Q: What surface of the target does this binder cover?

A: A mostly helical patch, where leucines lie among glutamates, on a bacterial F420-non-reducing hydrogenase iron-sulfur subunit D domain-containing protein. All structures and changes in binding here are computed, not measured in a lab.

Q: The target sequence is: MAKQSEKKIVAFCCENSALKAAEALDGPAALEVLAAVELVRLPCTGKAETGLLLECLEKGHPGVLVLGCPADNCKFLVGSSRARKRVEVTRRLLKEAGLSEERVHMDFVSSVDAHRLGRIVREMQERLAALEPAPTPIGGKS

The starting design, an 84-residue minibinder, is: GRRRRRLEELESFAEAIASADDVSDEEKVLFRLVIRNFPARVRRGGDRAAARARFRRGLAFLLRMPRLRRHLERNRGIILRAAQ

Predicted complex (target, then binder):
Amino acid sequence: MAKQSEKKIVAFCCENSALKAAEALDGPAALEVLAAVELVRLPCTGKAETGLLLECLEKGHPGVLVLGCPADNCKFLVGSSRARKRVEVTRRLLKEAGLSEERVHMDFVSSVDAHRLGRIVREMQERLAALEPAPTPIGGKS
Amino acid sequence: GRRRRRLEELESFAEAIASADDVSDEEKVLFRLVIRNFPARVRRGGDRAAARARFRRGLAFLLRMPRLRRHLERNRGIILRAAQ
Repeated sequence: MAKQSEKKIVAFCCENSALKAAEALDGPAALEVLAAVELVRLPCTGKAETGLLLECLEKGHPGVLVLGCPADNCKFLVGSSRARKRVEVTRRLLKEAGLSEERVHMDFVSSVDAHRLGRIVREMQERLAALEPAPTPIGGKS
Repeated sequence: GRRRRRLEELESFAEAIASADDVSDEEKVLFRLVIRNFPARVRRGGDRAAARARFRRGLAFLLRMPRLRRHLERNRGIILRAAQ
């Protein structure tokens, strides 16, 4: 049995882009994504607050993805820009706290690019596999 | 062993911090994230020296947080033992 977290990667998905791409996946690619990732719908990735991202890691998730609209598909032009800045802050806090900034990553996926979503998930799995296993949360002893 | 007992002390301290009214939720989360790097928690095959270094950096970061710093200083013995 693997020694890392039992929890999946959390992917906060813009409902107008990345979530639609995820819903369009089928076959083995869809199974691969669903096995690796817990998809969380957001109306806009600008709602991905720093505290929310940190709490995912504190609860034991090995990594967090924030998947926003590309600029040419963004219904709310500033949402992805705000999310990018919050991910940058979160990554800095993780580094200062002695954790890897690679545990939080942002990317952009159009609603019609389901294959790019699959690639992003695989790349995230590879980044996390190169890290030390995520330790158990404080409240989760044994 | 000795490292296991130190982890138990840290976990008890973390529970007290979780209940503190004068520490923000963000500070509580950051504290819990930092103590995850305590060497006794490193699983078989992990790099204990690297984990200790990350833990020490995290503690230095936490000491810059005024309200949490007060709790850390009041519990200096636990923190110093954990940092070794």

How do they meet?

A: The binder's second helix lies against target Leu54, Leu57 and Glu58, and its third against target Leu93 and Glu96 through Gly98. Its first and second helices also touch Ile138 in the target's tail.

Q: What comes of editing binder leucine 30 to phenylalanine, arginine 57 to lysine and phenylalanine 61 to asparagine?

A: The design scores far below the start. Binder Leu30 originally rests on target Leu54, Arg57 grazes target Glu96, and Phe61 covers target Leu93, Glu96 and Ala97. The edited binder cannot be placed reliably. Losing the ring at 61 may matter, but no edit is isolated.

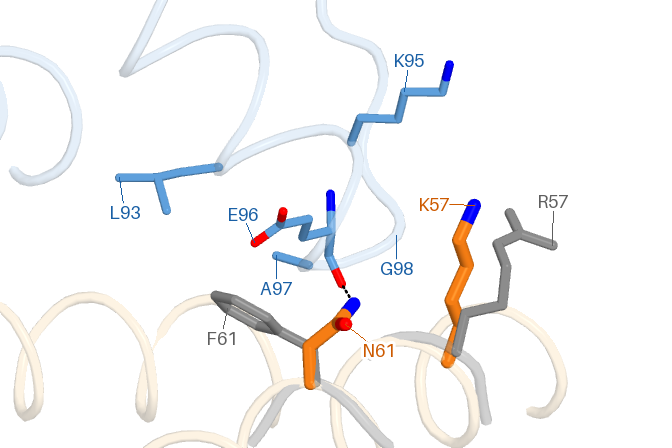
Binder phenylalanine 61 to asparagine and arginine 57 to lysine near target Leu93 and Glu96, with old side chains gray, new ones orange and target residues blue. The close-ups each come from a single predicted structure, whose polar contacts are dashed; the text follows the consensus of the predictions, so the two can differ.

Q: And binder arginine 54 to phenylalanine, alone?

A: It is expected to hurt badly. This third-helix arginine hydrogen-bonds to the backbone of target Gly98, which a phenyl ring cannot do. That may be why no dependable binding arrangement emerges.

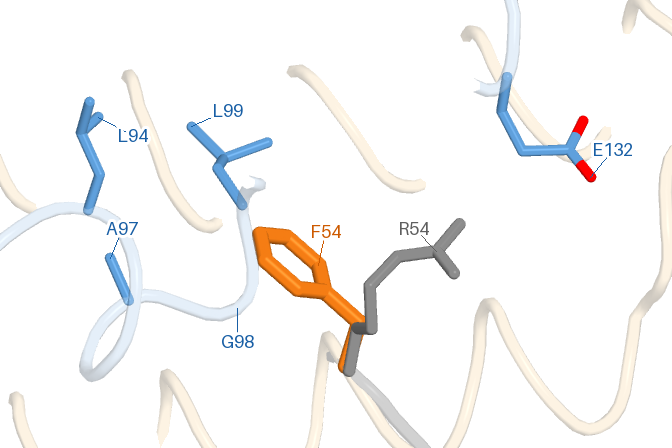
Binder arginine 54 to phenylalanine, overlaid on the earlier pose near target Gly98 and Glu132.

Q: What about binder valine 29 to leucine?

A: The modelled interface improves, making this the best design so far. On the second helix, Val29 touches target Leu54 and Glu58, whereas leucine reaches target Gly51, Glu55 and Glu58. Neighbouring binder Leu30 also gains target Leu93. The longer hydrophobic side chain probably fills the space between the helices better.

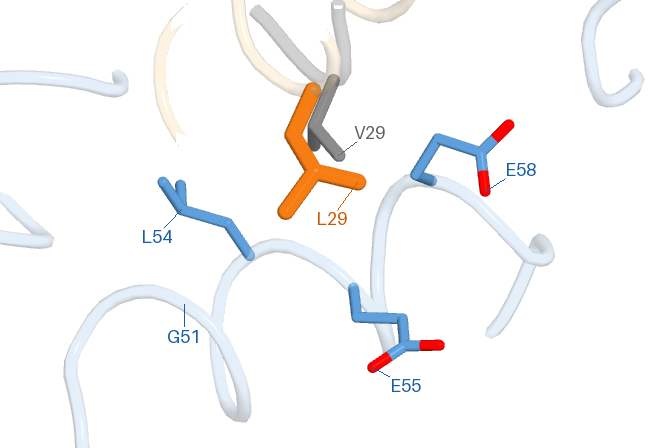
Binder valine 29 to leucine beside target Gly51, Leu54, Glu55 and Glu58.

Q: From there, what do binder leucine 29 to histidine, glycine 58 to valine and phenylalanine 61 to arginine do?

A: Together they are computed to be highly unfavorable. Two hydrophobic contact residues turn polar, and a branched side chain appears where glycine skims target Glu96 and Ala97. Any could contribute, and the placement is too uncertain to read new contacts.

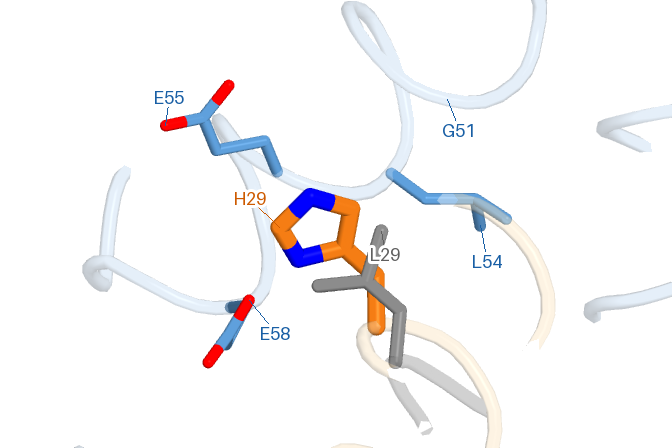
Binder leucine 29 to histidine near target Leu54, Glu55 and Glu58.

Q: How does binder phenylalanine 61 to tyrosine fare?

A: It scores far below the best design so far. The ring still meets target Leu93 and Glu96 and adds Ala97, while binder Asn37 loses its hydrogen bond to target Gly98. The hydroxyl may be costly to bury, but the contacts hardly explain so large a drop.

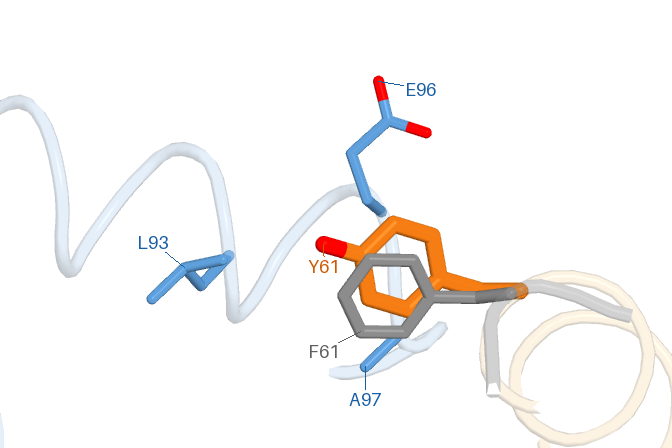
Binder phenylalanine 61 to tyrosine beside target Leu93, Glu96 and Ala97.

Q: And binder isoleucine 35 to valine?

A: The modelled interface is essentially unchanged. Either side chain touches target Ile138 from the second helix, so the extra carbon seems dispensable. The best design so far keeps isoleucine.

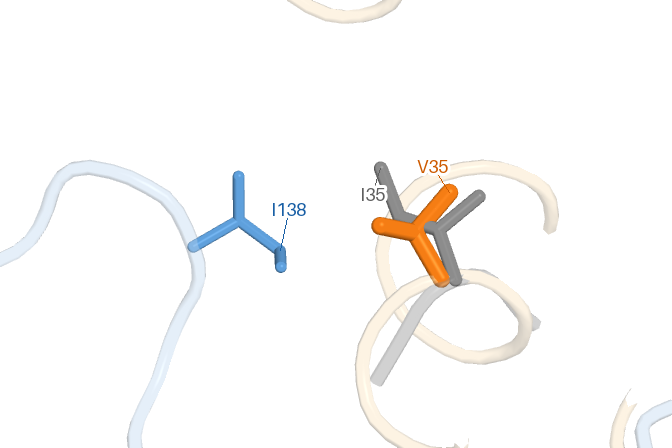
Binder isoleucine 35 to valine beside target Ile138.

Q: What follows from binder aspartate 25 to arginine with arginine 57 to glutamine?

A: The pair is expected to help, and both are carried forward. On the second helix, Asp25 has no lasting partner, whereas arginine touches target Gly51 and forms a salt bridge with target Glu55. On the third, Arg57 only brushes target Glu96, whereas glutamine hydrogen-bonds to the backbone of target Lys95. Either new interaction, or both, could account for the gain.

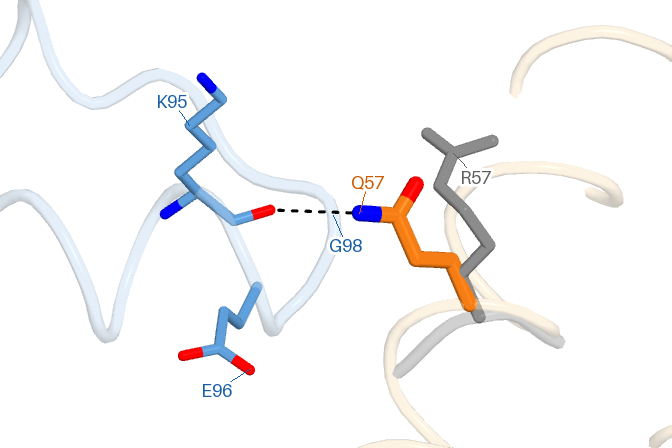
Binder arginine 57 to glutamine near target Lys95, Glu96 and Gly98.

Q: What about binder arginine 36 to glycine with asparagine 37 to aspartate?

A: The modelled interface deteriorates. From the second helix, Arg36 hydrogen-bonds to the target backbone at Leu57, Glu58, Pro135 and Thr136, while glycine merely skims the tail. Asp37 meets target Leu99 more fully than asparagine does and touches target Pro135, but the gains apparently fall short of the losses.

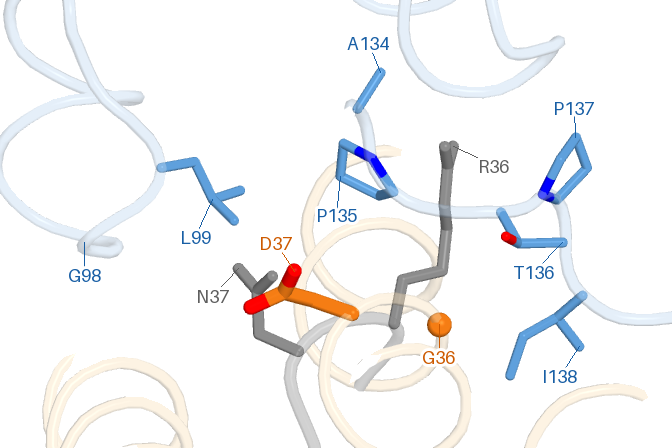
Binder arginine 36 to glycine and asparagine 37 to aspartate near target Leu99, Pro135 and Thr136.

Q: And binder arginine 54 to threonine with glycine 58 to phenylalanine?

A: These are computed to be strongly unfavorable. Arg54 lies against target Gly98 and pairs with target Glu132, and threonine keeps neither contact. Phe58 reaches target Ala97 and Gly98, yet binder Arg32 and Ile35 lose target Ile138, suggesting a disturbed fit farther away.

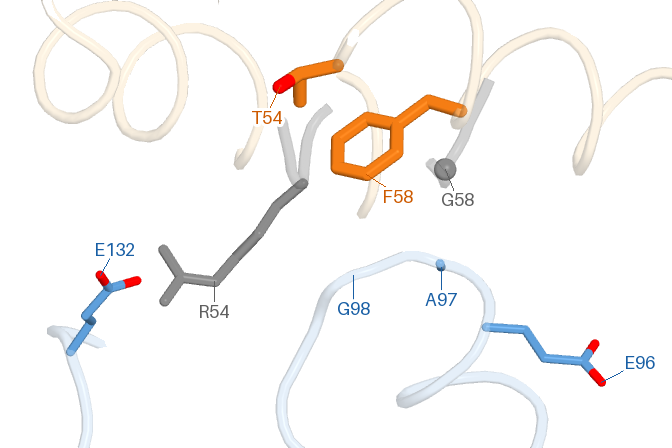
Binder glycine 58 to phenylalanine and arginine 54 to threonine near target Ala97, Gly98 and Glu132.

Q: What does binder leucine 63 to glycine do?

A: It is expected to hurt. Neither residue holds a target contact, though binder Arg32 loses target Ile138. The cause may be indirect, since a flexible glycine could weaken the third helix or its packing within the binder.

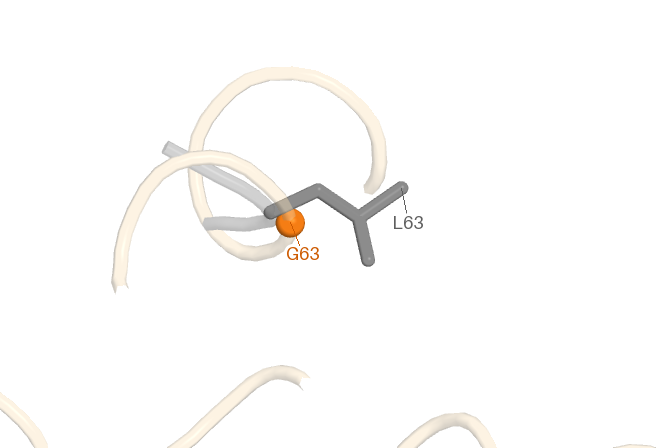
Binder leucine 63 to glycine, with no target residue near enough to draw.

Q: How about binder glutamate 11 to lysine?

A: That design scores below the best design so far. Both residues touch target Ile138 from the first helix, but binder Arg25 loses target Gly51, binder Arg32 loses target Ile138, and binder Asp47 approaches the like-charged target Glu132. The charge reversal seems to act indirectly.

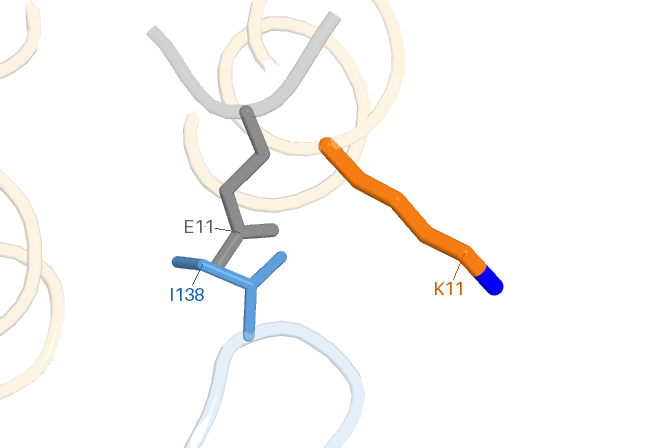
Binder glutamate 11 to lysine beside target Ile138.

Q: And binder valine 34 to methionine with glycine 58 to isoleucine?

A: The modelled interface deteriorates sharply. Met34 keeps valine's contact with target Ala97, but Ile58 finds no stable partner. Binder Arg36 loses its hydrogen bond to target Leu57, and packing on target Ile138 thins. Added bulk near target Ala97 may prevent a close approach.

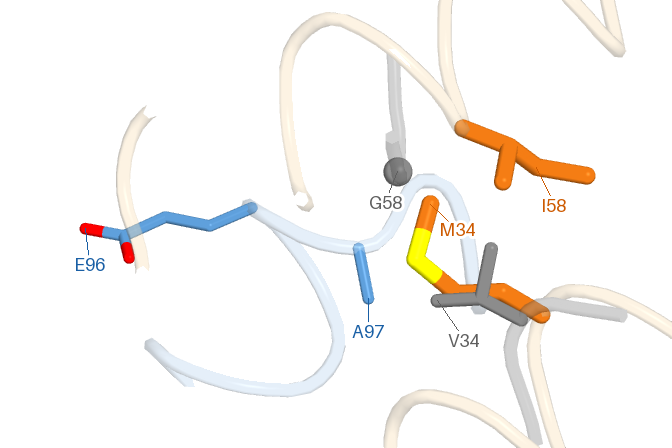
Binder valine 34 to methionine and glycine 58 to isoleucine near target Glu96 and Ala97.

Q: What about binder leucine 33 to tryptophan, arginine 54 to tyrosine and phenylalanine 61 to tryptophan?

A: They are expected to hurt greatly. Leu33 nestles among target Leu54, Leu57, Glu58 and Leu99, where tryptophan may not fit. The other edits remove the charge facing target Glu132 and enlarge the ring on target Leu93. With no trustworthy placement, the cause stays open.

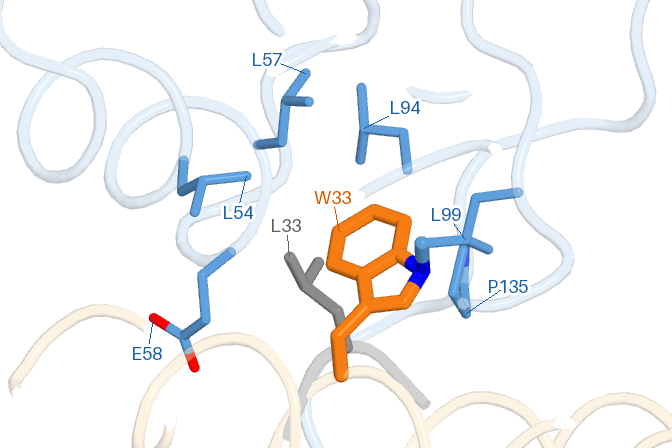
Binder leucine 33 to tryptophan among target Leu54, Leu57, Glu58 and Leu99.

Q: How do binder leucine 29 to threonine and glutamine 57 to arginine fare?

A: The design scores far below the best design so far. The shorter, more polar Thr29 keeps target Leu54, Glu55 and Glu58 but misses Gly51, and Arg57 gives up the hydrogen bond to target Lys95. Both losses plausibly contribute.

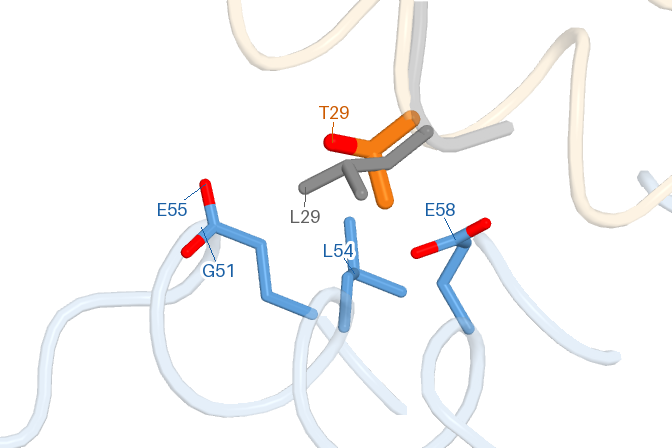
Binder leucine 29 to threonine beside target Gly51, Leu54, Glu55 and Glu58.

Q: And binder arginine 25 to aspartate with leucine 29 to arginine?

A: This is computed to be very unfavorable. Asp25 loses arginine's salt bridge to target Glu55. Arg29 forms one with target Glu58, but the binder shifts and its Leu30 leaves target Leu93. A new charge pair apparently cannot make up for those losses.

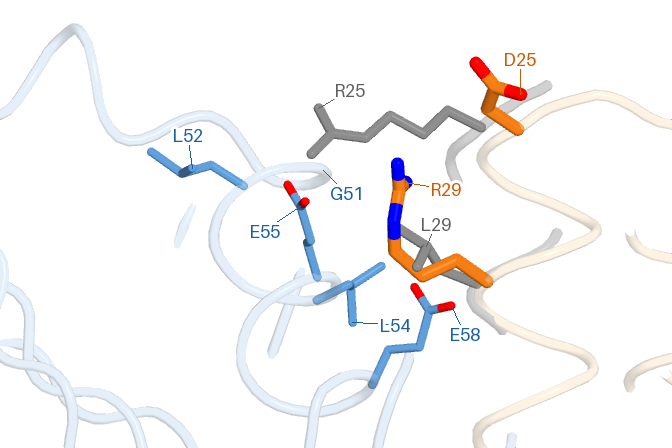
Binder leucine 29 to arginine and arginine 25 to aspartate near target Gly51, Glu55 and Glu58.

Q: What does binder leucine 30 to valine do?

A: The modelled interface deteriorates severely. Leucine spans target Leu54 and Leu93, whereas valine scarcely reaches Leu54, and binder Val34 loses target Ala97. Hydrophobic character alone seems insufficient here without leucine's length.

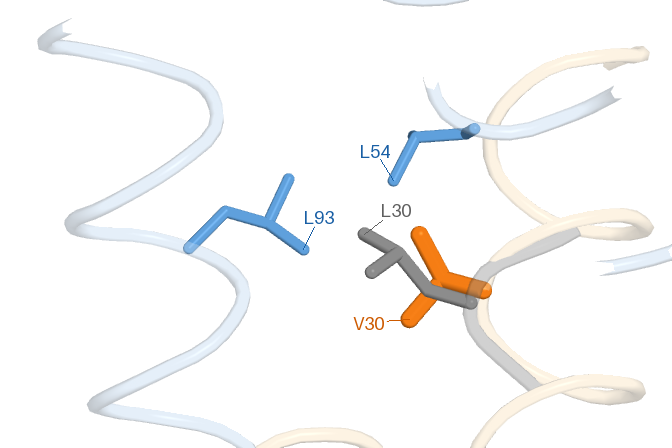
Binder leucine 30 to valine beside target Leu54 and Leu93.

Q: And binder glycine 58 to leucine, by itself?

A: It is expected to hurt a great deal. Leucine presses on target Ala97, which glycine only grazes, but the binder moves, losing packing on target Ile138 and the hydrogen bond to target Leu57. This isolated edit suggests there is little room at 58, consistent with the designs carrying valine, phenylalanine or isoleucine there.

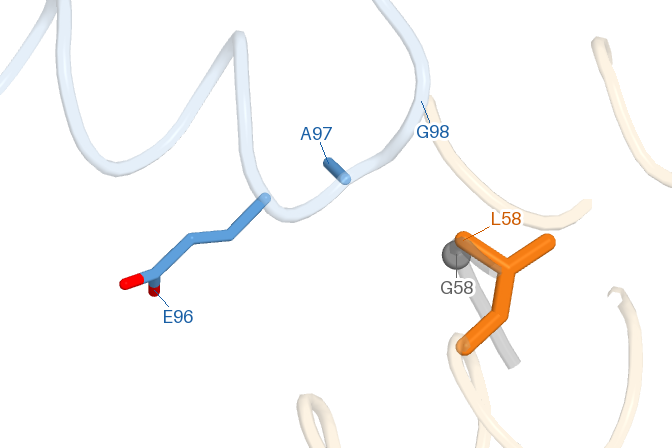
Binder glycine 58 to leucine near target Glu96, Ala97 and Gly98.

Q: What about binder isoleucine 35 to valine, asparagine 37 to aspartate and phenylalanine 38 to tyrosine?

A: The combination is computed to be favorable and becomes the best design so far. Val35 lets go of target Ile138, Asp37 settles against target Leu99, and position 38 has no steady contact before or after. The binder shifts, giving up some hydrophobic packing while its Arg36 and Arg44 form salt bridges with target Glu58 and Glu132, respectively. Those pairs may explain the gain, but no single edit can take the credit.

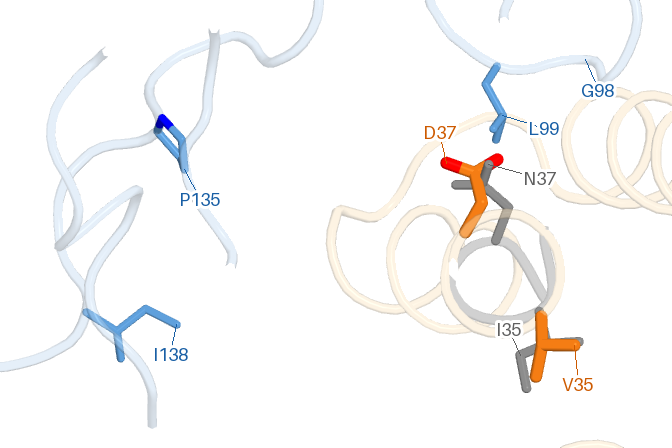
Binder asparagine 37 to aspartate and isoleucine 35 to valine near target Leu99, Pro135 and Ile138.

Q: On that background, what does binder arginine 36 to glycine do?

A: It scores below the best design so far. Arginine holds target Glu58 through a salt bridge and a hydrogen bond to its backbone. Glycine instead bonds backbone to backbone with target Thr136, and other binder residues gain tail contacts, which seem a poor substitute.

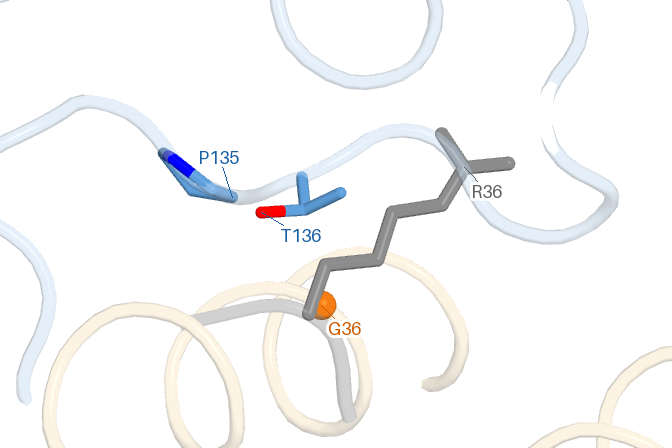
Binder arginine 36 to glycine near target Pro135 and Thr136, with the old binder overlaid on the new pose.

Q: Which design is best overall?

A: The one combining binder valine 29 to leucine, aspartate 25 to arginine, arginine 57 to glutamine, isoleucine 35 to valine, asparagine 37 to aspartate and phenylalanine 38 to tyrosine. It scores far above the start, and its interface is predicted with confidence.

Its sequence is: GRRRRRLEELESFAEAIASADDVSREEKLLFRLVVRDYPARVRRGGDRAAARARFRQGLAFLLRMPRLRRHLERNRGIILRAAQ

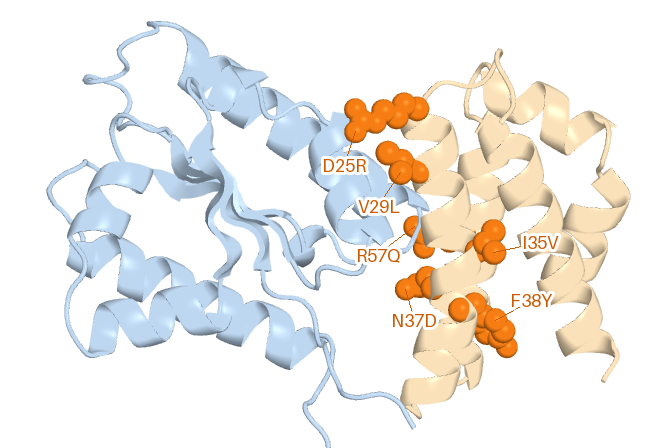
The whole final complex, with the target pale blue, the binder pale orange and side chains that differ from the start as orange spheres.

Q: What does this target want from a binder?

A: The predictions favor a closely fitted hydrophobic centre: binder leucines at 29, 30 and 33 against the target surface around Leu54 and Leu57, and binder Phe61 over target Leu93 and Ala97. Single edits support leucine over valine at 29 and 30, and phenylalanine over tyrosine at 61.

Around that centre, they favor binder arginines facing target glutamates: 25 with Glu55, 32 and 36 with Glu58, 44 with Glu132 and 64 with Glu96. Binder Arg54 and Gln57 supply hydrogen bonds to the target backbone between Lys95 and Gly98. Of these polar residues, only Arg36 and Arg54 are backed by isolated edits.

The predictions argue against bulk at binder Gly58, glycine at 36 or 63, and lysine at 11. Polar residues at 29 and larger rings in the centre also look best avoided, though that evidence comes mostly from combined edits.